Researcher: The target is an HTH cro/C1-type domain-containing protein from Verrucomicrobiota.

Target sequence: MSRTHNKTSLPRFSALPKTYETLCRLHMPRTIHDGIELEAATEIIDLMAGHKLTKDQEDYLTTLADLVAVYEENHIDQLPKLKPHEFLAAHLDNIGMSATAWGKLIGIDRSTASRLLRGERKFNTDHIRKTAEALHIDAGLMI

Starting minibinder: MSKIEEAAYELAKARGFAQAVIIIKKYKNDVDKNLLLKQIQKIKDKEARYKAMYWAKRFYKKYKQ

Backbone model:
């Protein structure tokens, strides 16, 4: 006898379909619009993750996980937001740009650049705009 | 590349937590918590290192490992 009222309506992994088409009949991957759809997708991901998968099962899992990732990015804070100075310092290091070079690029002196990157002084809107334009990054990553 | 190196690099590329869960569980038989966290600290790209570390710690908190 099955228990209703929990998330066990899915078959166990050993009974899970092995082809992409039959997996879609069980649950059709779609754009996720709300927490109910997120939960349904997550249950399938949790069921499949860590098992030896057929090629079709891998493709299905990857597809479903990609759709979940889009939802997570838009509706759930995925990472603790780095403070703007922490983000920028990490980005400059990643692209090999010194604090001095960045400061010159946006028209501030070495001392001001260093203080901004350490968080001892806050970015103003001019700093954000010039940096986003010069480095081709989303200004929102600095807010 | 070793399995532990593969796990850390895949984790650094994960777009979200669901993908991170898939990655860590994929390597569960080759890599434990301590090995994974140690390997993540070796990632040179600071943004990738922060991301991979956040995913790993969140995974082990949720799945109690």
């Amino acid at each position: 006898m099955s228990r209703t009222h929990n998330k066990t309506s899915l078959p166990r992994f050993s009974a899970l379909p092995k082809t992409y088409e039959t997996l879609c009949r069980l649950h059709m991957p779609r754009t996720i619009h709300d927490g109910i759809e997120l939960e349904a997708a997550t249950e399938i991901i949790d069921l499949m993750a860590g098992h030896k998968l057929t090629k079709d099962q891998e493709d299905y899992l990857t597809t479903l996980a990609d759709l979940v990732a889009v939802y997570e990015e838009n509706h759930i804070d995925q990472l603790p937001k780095l403070k703007p100075h922490e983000f920028l310092a990490a980005h400059l290091d990643n692209i090999g740009m010194s604090a001095t070079a960045w400061g010159k690029l946006i028209g501030i002196d070495r001392s001001t650049a260093s203080r901004l990157l350490r968080g001892e002084r806050k970015f103003n809107t001019d700093h954000i705009r010039k940096t986003a334009e010069a480095l081709h990054i989303d200004a929102g990553l600095m807010i | 590349m070793s399995k532990i190196e593969e796990a850390a690099y895949e984790l650094a590329k994960a777009r979200g937590f669901a993908q991170a869960v898939i990655i860590i569980k994929k390597y569960k038989n080759d890599v434990d918590k301590n090995l994974l966290l140690k390997q993540i600290q070796k990632i040179k790209d600071k943004e990738a290192r922060y991301k991979a570390m956040y995913w790993a710690k969140r995974f082990y908190k949720k799945y109690k490992q």

Modeller: All structures and binding effects here are computed, not measured.

Researcher: What happens with the binder's Gln41 to Arg and Trp55 to Tyr? Neither original residue has a lasting target contact.

Modeller: The prediction puts the variant about level with the start, which remains the running best. Arg41 only grazes the target's Asp93 and Asn94, and Tyr55 finds no partner.

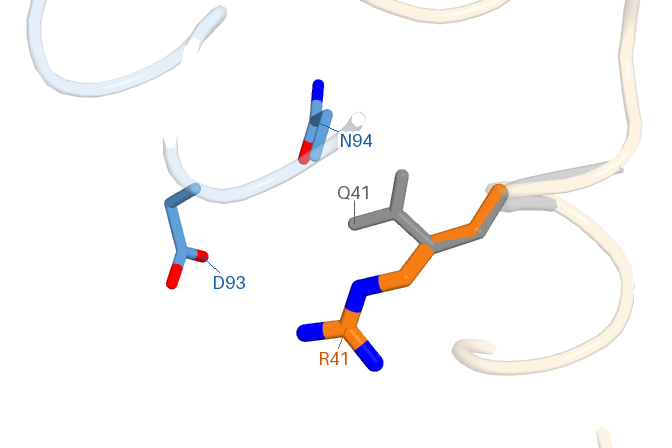
Gln41 to Arg near Asp93 and Asn94, with the old side chain gray, the new one orange and target residues blue. Only one of the repeated predictions is pictured each time, with dashes for its possible hydrogen bonds; the discussion ignores those that don't recur across predictions.

Researcher: And Lys46 to Ala with Trp55 to Phe, both in the binder's helix 4 and without regular target contacts?

Modeller: That comes out ahead in the prediction and becomes the running best. Ala46 rests against the target's Ala90 and Asn94, while Phe55 brushes its Gln78. Smaller side chains may let the helix settle closer, though neither substitution is isolated.

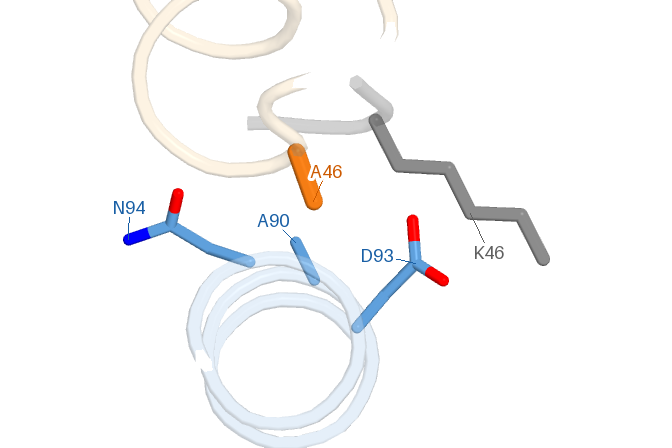
Lys46 to Ala beside the target's Ala90, Asp93 and Asn94.

Researcher: What about Gln19 to Ser, Arg49 to Lys and Tyr54 to Gly? On the target, Gln19 hydrogen-bonds to Asp66, Arg49 forms a salt bridge with Asp93, and Tyr54 lies along Gln78, Leu79 and Pro80.

Modeller: This variant falls behind in the prediction. The hydrogen bond and salt bridge disappear, and Gly54 merely skims the target's Leu79. Glycine removes the aromatic packing and tends to weaken helices, but any of these losses could matter.

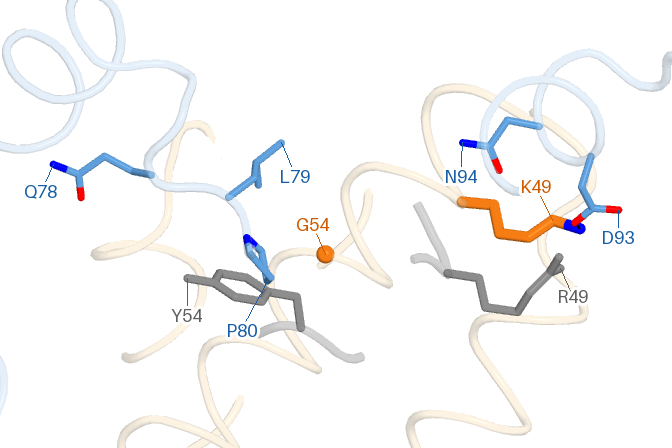
Arg49 to Lys and Tyr54 to Gly, with the target's Gln78, Leu79, Pro80 and Asp93.

Researcher: Take Asn29 to Asp, Ala46 to Pro and Phe55 to Tyr. Asn29 is in a loop without target partners, Ala46 meets the target's Ala90 and Asn94, and Phe55 grazes its Gln78.

Modeller: The prediction is about even, so the running best stands. None of the new residues holds a target contact, suggesting that the lost ones contribute little at this stage.

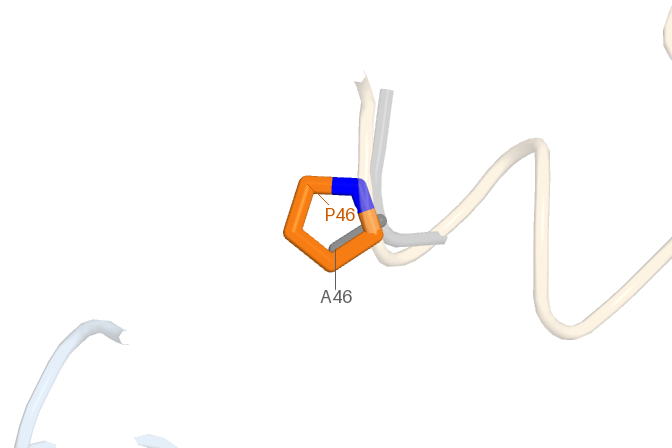
Ala46 to Pro, with no target residue near enough to draw.

Researcher: The binder's Lys51 leans on the target's Leu79. How does Lys51 to Trp fare?

Modeller: It comes out behind in the prediction. Trp51 still meets Leu79, so its extra bulk apparently buys no new partner.

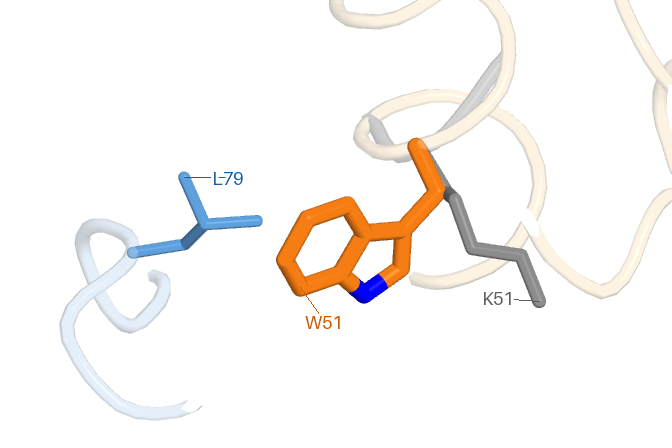
Lys51 to Trp beside the target's Leu79.

Researcher: And Lys51 to Tyr, from that same Leu79 contact?

Modeller: Tyrosine comes out ahead in the prediction, giving a new running best. It keeps Leu79 and hydrogen-bonds to the target's backbone at Pro80 and Leu82, while the binder's Gln19 gains contact with the target's Ala65. Tyrosine's hydroxyl, which tryptophan lacks, plausibly suits this loop's available backbone groups.

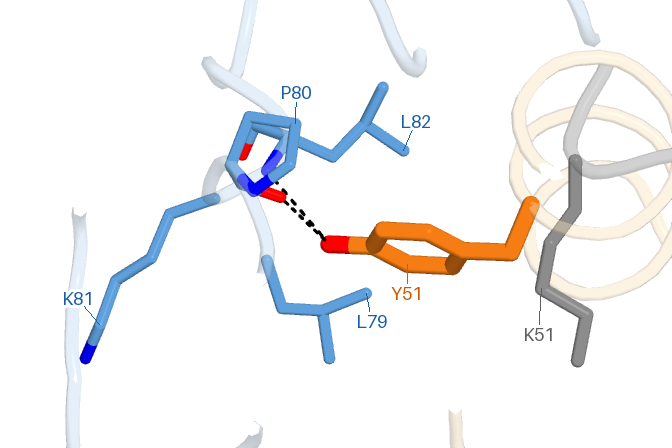
Lys51 to Tyr along the target's Leu79, Pro80, Lys81 and Leu82.

Researcher: Suppose Asn29 to Asp accompanies Tyr51 to Lys. Asn29 has no target partner, while Tyr51 has those loop contacts.

Modeller: The pair lands behind in the prediction. Neither new residue engages the target, and the binder's Phe55 and Arg58 lose hold of the target's Leu79 and Gln78. Losing tyrosine's anchorage is the likelier cause, since Asp29 appears in an earlier variant that holds level.

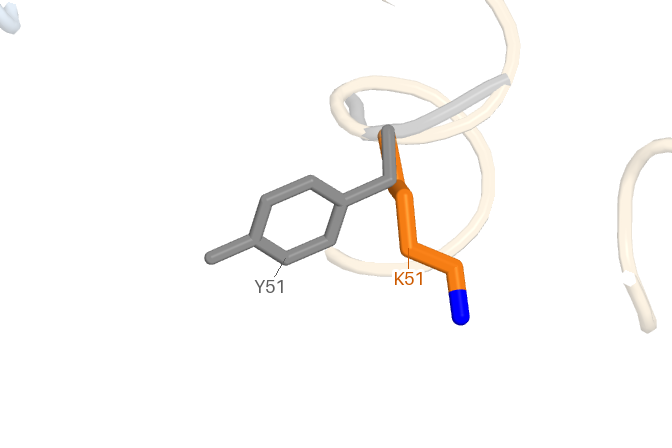
Tyr51 to Lys, with no target residue within drawing range.

Researcher: What of Lys61 to Glu, where the binder makes no sustained contact?

Modeller: Little changes in the prediction, and the Tyr51 design stays. Glu61 is also unpartnered, which probably explains why reversing the charge is tolerated. Elsewhere, the binder's Arg49 gains a hydrogen bond to the target's His91.

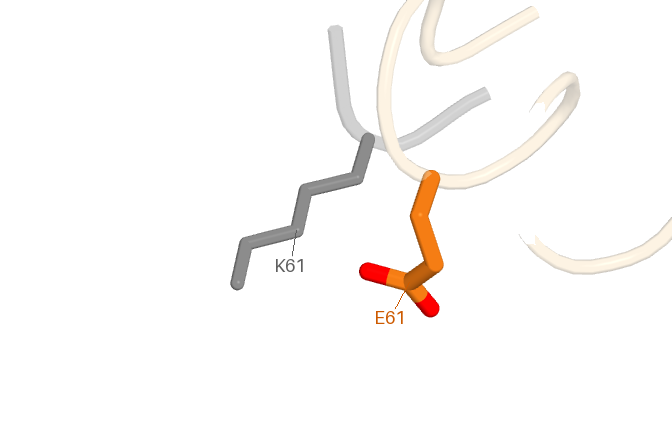
Lys61 to Glu, with no target residue close enough to show.

Researcher: Consider Phe17 to Leu, Ala18 to Met and Ala46 to Ser. Phe17 and Ala18, in helix 2, make backbone hydrogen bonds to the target's Glu72. Ala18 also touches its Val68, and Ala46 now meets its Phe87 and His91.

Modeller: The prediction places this far behind. Leu17 keeps its bond, but Met18 loses its own while reaching the target's Thr42, Ile45 and Val68. Ser46 makes only glancing contacts, and the binder's Arg15 loses its salt bridge to the target's Glu73. Methionine may pry helix 2 away, though the substitutions cannot be separated.

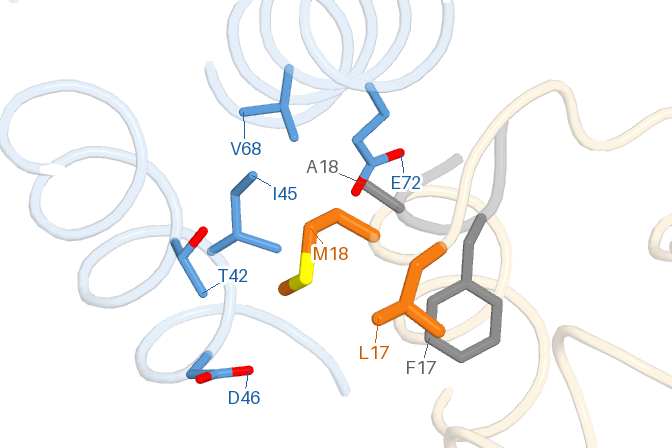
Ala18 to Met and Phe17 to Leu, with the target's Thr42, Ile45, Val68 and Glu72.

Researcher: How about Ile22 to Val, Arg49 to Gln and Tyr51 to Lys? On the target, Ile22 touches Ile45 and Leu61, Arg49 contacts Asn94 and the Ala90 backbone, and Tyr51 holds Leu79, Pro80 and Leu82.

Modeller: Together they come out ahead in the prediction and form the new running best. Val22 keeps Leu61, Gln49 hydrogen-bonds to His91, and Lys51 touches Leu79. The binder's Phe17, Gln19 and Lys28 gain contacts with the target's Gln78, Ala69 and Gly50 respectively, although Ala46 and Arg58 lose contacts. Since lysine alone trails tyrosine at 51 earlier, Val22, Gln49 or both probably help the binder reseat.

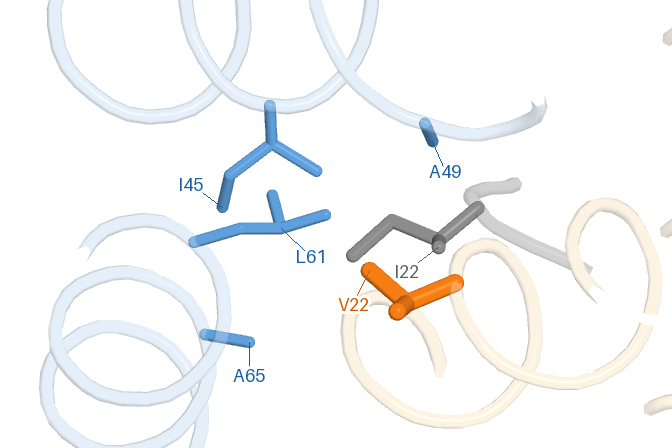
Ile22 to Val among the target's Ile45, Ala49, Leu61 and Ala65.

Researcher: Then Lys28 to Asp with Lys51 to Met? Lys28 touches the target's Gly50 and hydrogen-bonds to its backbone, and Lys51 rests on its Leu79.

Modeller: That drops far behind in the prediction. Met51 retains Leu79, but Asp28 lets go, and the binder's Phe17 and Phe55 both lose the target's Gln78. Added negative charge may be unwelcome against this acidic stretch of target, but methionine could also be responsible.

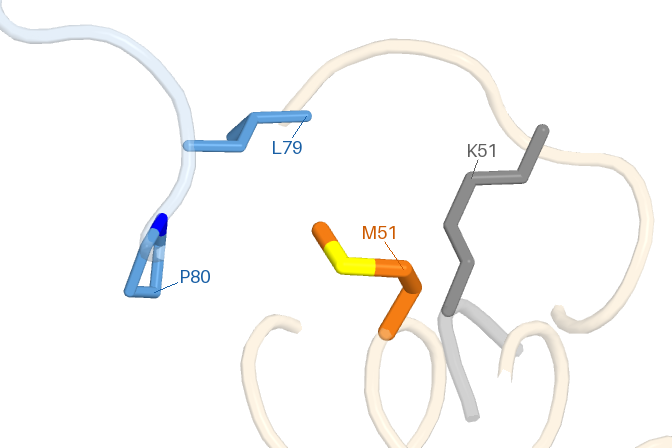
Lys51 to Met beside the target's Leu79 and Pro80.

Researcher: What about Lys28 to Ser and Ala46 to Phe? Lys28 holds the target's Gly50, and Ala46 now sits against its Phe87 and Ile137.

Modeller: In the prediction, the variant comes out behind. Ser28 has no partner, and Phe46 reaches the target's Phe87, His91 and Leu141. The binder's Gln41 gains packing with the target's Asn94, but Tyr50 loses the target's Ala90, so the larger ring may displace its neighbours.

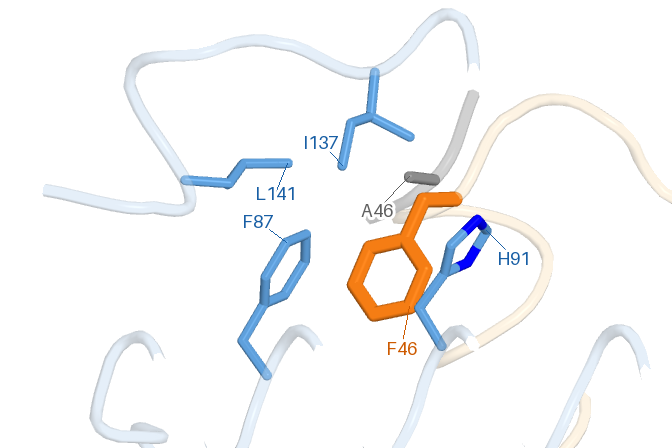
Ala46 to Phe among the target's Phe87, His91, Ile137 and Leu141.

Researcher: The binder's Gln19 hydrogen-bonds to the target's Asp66 and nestles against its Ala65 and Ala69. What does Gln19 to Arg do?

Modeller: It ends up far behind in the prediction. Arg19 only brushes Asp66 and loses both alanines. Despite the complementary charge, arginine seems too long for a spot that glutamine fits.

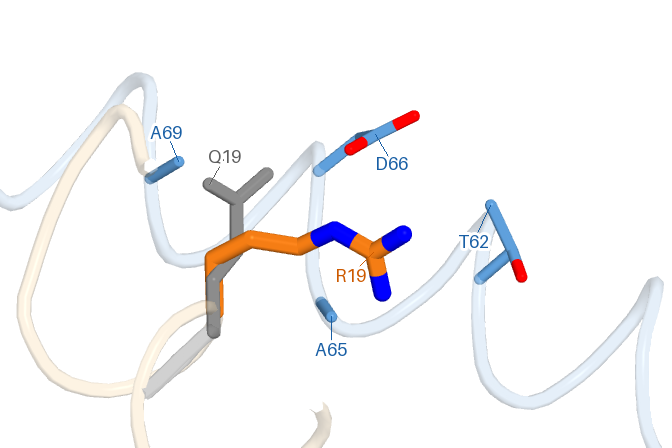
Gln19 to Arg near the target's Ala65, Asp66 and Ala69.

Researcher: And Asp32 to Thr, Ala46 to Pro and Phe55 to Tyr? Asp32 is an unpartnered loop residue, Ala46 touches the target's Phe87 and Ile137, and Phe55 covers its Gln78 and Leu79.

Modeller: The prediction leaves this behind. Thr32 stays unpartnered, Pro46 adds the target's His91 and Leu141, and the binder's Tyr50 gains loop contacts. However, Tyr55 scarcely reaches Leu79, and Phe17 loses its bond to Gln78. Pro46 and Tyr55 are tolerated earlier, so perhaps this pose has more to lose at that loop.

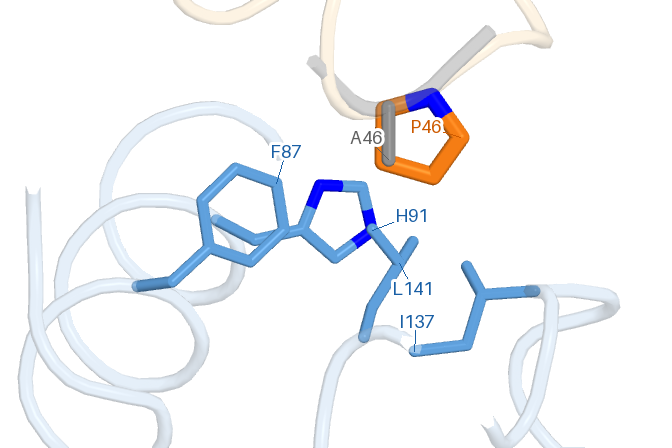
Ala46 to Pro facing the target's Phe87, His91, Ile137 and Leu141.

Researcher: What does Lys28 to Asn do alone, given lysine's bond to the target's Gly50?

Modeller: It roughly ties in the prediction, leaving the running best unchanged. Asn28 loses Gly50, so that contact looks dispensable, and its loss alone is unlikely to explain the Asp28 and Ser28 variants.

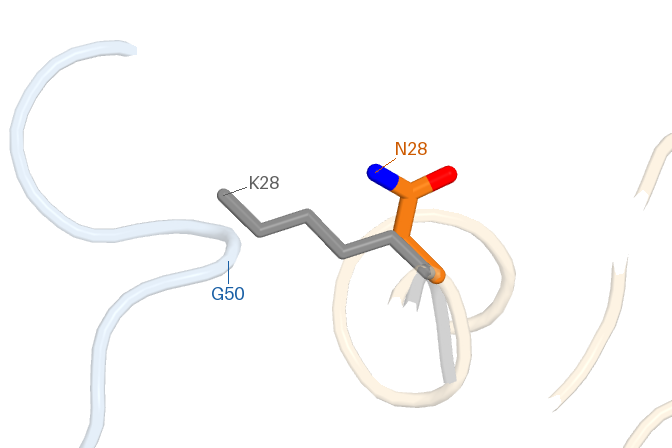
Lys28 to Asn near the target's Gly50.

Researcher: Take Arg15 to Asp, Tyr50 to Phe and Met53 to Pro. On the target, Arg15 pairs with Glu73 and bonds to Gln78, Tyr50 lies against Leu82, Phe87 and Ala90, and Met53 meets Asn94.

Modeller: This comes out far behind in the prediction, with no reliable placement of the binder from which to read contacts. Aspartate could repel Glu73, and proline could break helix 4. The effect of Phe50 cannot be judged.

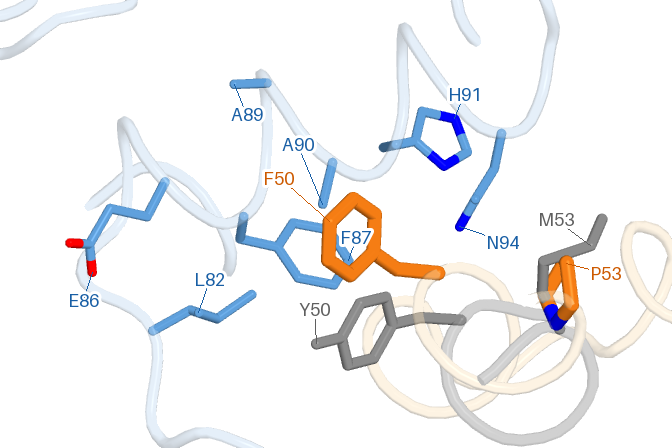
Tyr50 to Phe and Met53 to Pro, overlaid on the earlier pose near the target's Leu82, Phe87, Ala90 and Asn94.

Researcher: How do Gln41 to His, Ala46 to Ile and Tyr54 to Leu fare? On the target, Gln41 bonds to the Asn94 backbone, Ala46 touches Phe87 and Ile137, and Tyr54 covers Leu79 and Pro80.

Modeller: They finish far behind in the prediction. His41 just grazes Asn94, Ile46 shifts to the target's His91, and Leu54 keeps only Leu79. The binder's Tyr50 and Phe55 lose contacts, and although Gln49 gains a bond to Asn94, its Glu47 approaches the target's like-charged Asp138. Helix 4 probably sits less comfortably.

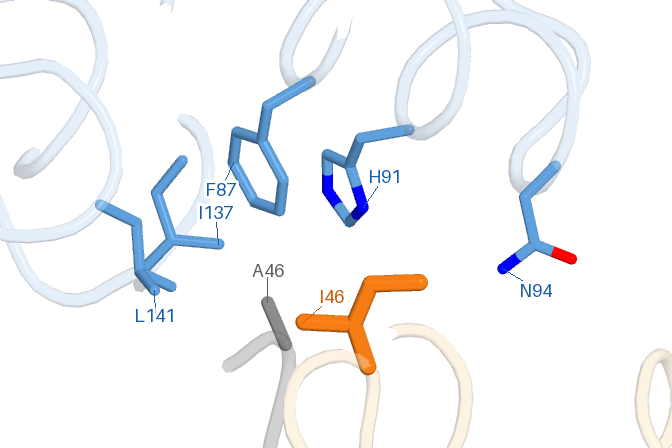
Ala46 to Ile near the target's Phe87, His91 and Ile137.

Researcher: What about Phe17 to Leu alone? The Phe17 backbone bonds to the target's Glu72 and Gln78.

Modeller: Leucine comes out behind in the prediction. It keeps Glu72 but loses Gln78, while the binder's Glu47 and Tyr50 gain the target's Phe87 and Leu79. Because the lost bond involves the binder's backbone, the ring may help indirectly by positioning it.

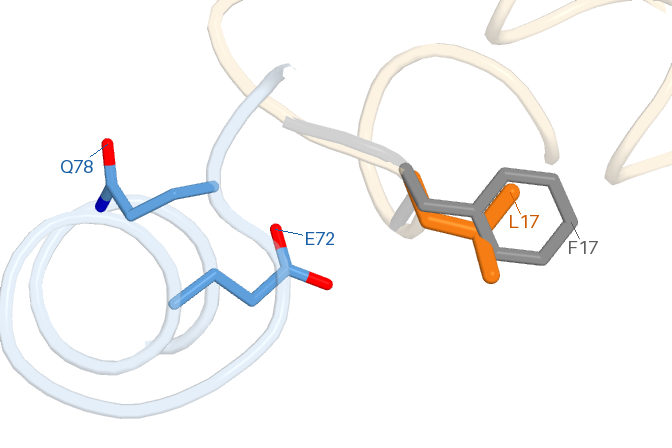
Phe17 to Leu beside the target's Glu72 and Gln78.

Researcher: And Phe17 to Leu with Lys44 to Tyr? Phe17 has those same bonds, and the loop residue Lys44 skims the target's His136.

Modeller: This too trails in the prediction. Tyr44 lies against His136 and hydrogen-bonds to it, but Leu17 again loses Gln78. The new contact apparently does not make up for replacing phenylalanine.

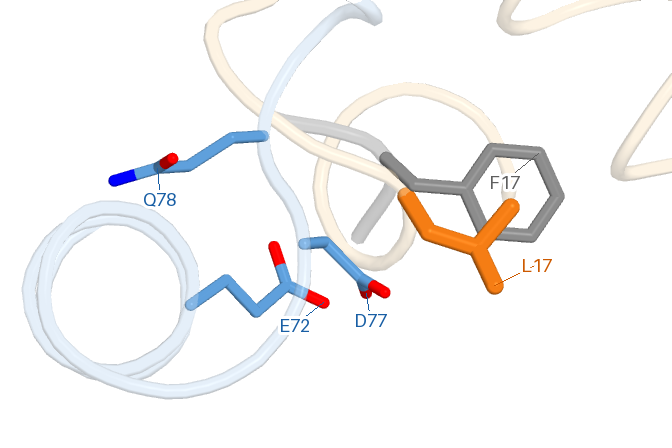
Phe17 to Leu with the target's Glu72, Asp77 and Gln78.

Researcher: Which design is best overall?

Modeller: The one carrying Ile22 to Val, Lys46 to Ala, Arg49 to Gln and Trp55 to Phe, with position 51 back to lysine. It comes out far ahead of the start in the prediction.

Final sequence: MSKIEEAAYELAKARGFAQAVVIIKKYKNDVDKNLLLKQIQKIKDAEAQYKAMYFAKRFYKKYKQ

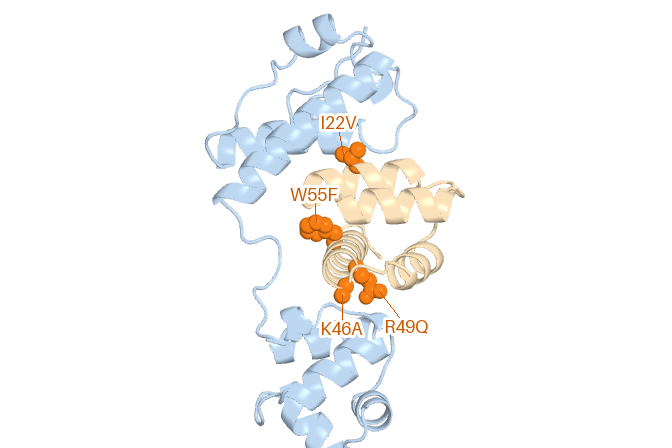
The whole final complex, with the target pale blue, the binder pale orange and side chains that differ from the start as orange spheres.

Researcher: What does this target want from a binder?

Modeller: Around the binder's helix 2, the predictions favor Arg15 opposite the target's Glu73, Phe17 and a small Ala18 presenting backbone to its Glu72, Gln19 at its Asp66, and a compact hydrophobic residue at 22 against its Leu61.

Along helix 4, they favor alanine at 46 and aromatics at 50, 54 and 55, covering the target's Gln78 to Leu82 loop and Phe87. Gln49 supplies a hydrogen bond to the target's His91. Tyrosine helps at 51 in one setting, though the best design has lysine.

The predictions argue against Leu17, Arg19 and Trp51, each tried alone. Evidence from combined substitutions, which is weaker, warns against bulk at 18 or 46, acids at 15 or 28, and proline or glycine in the middle of helix 4.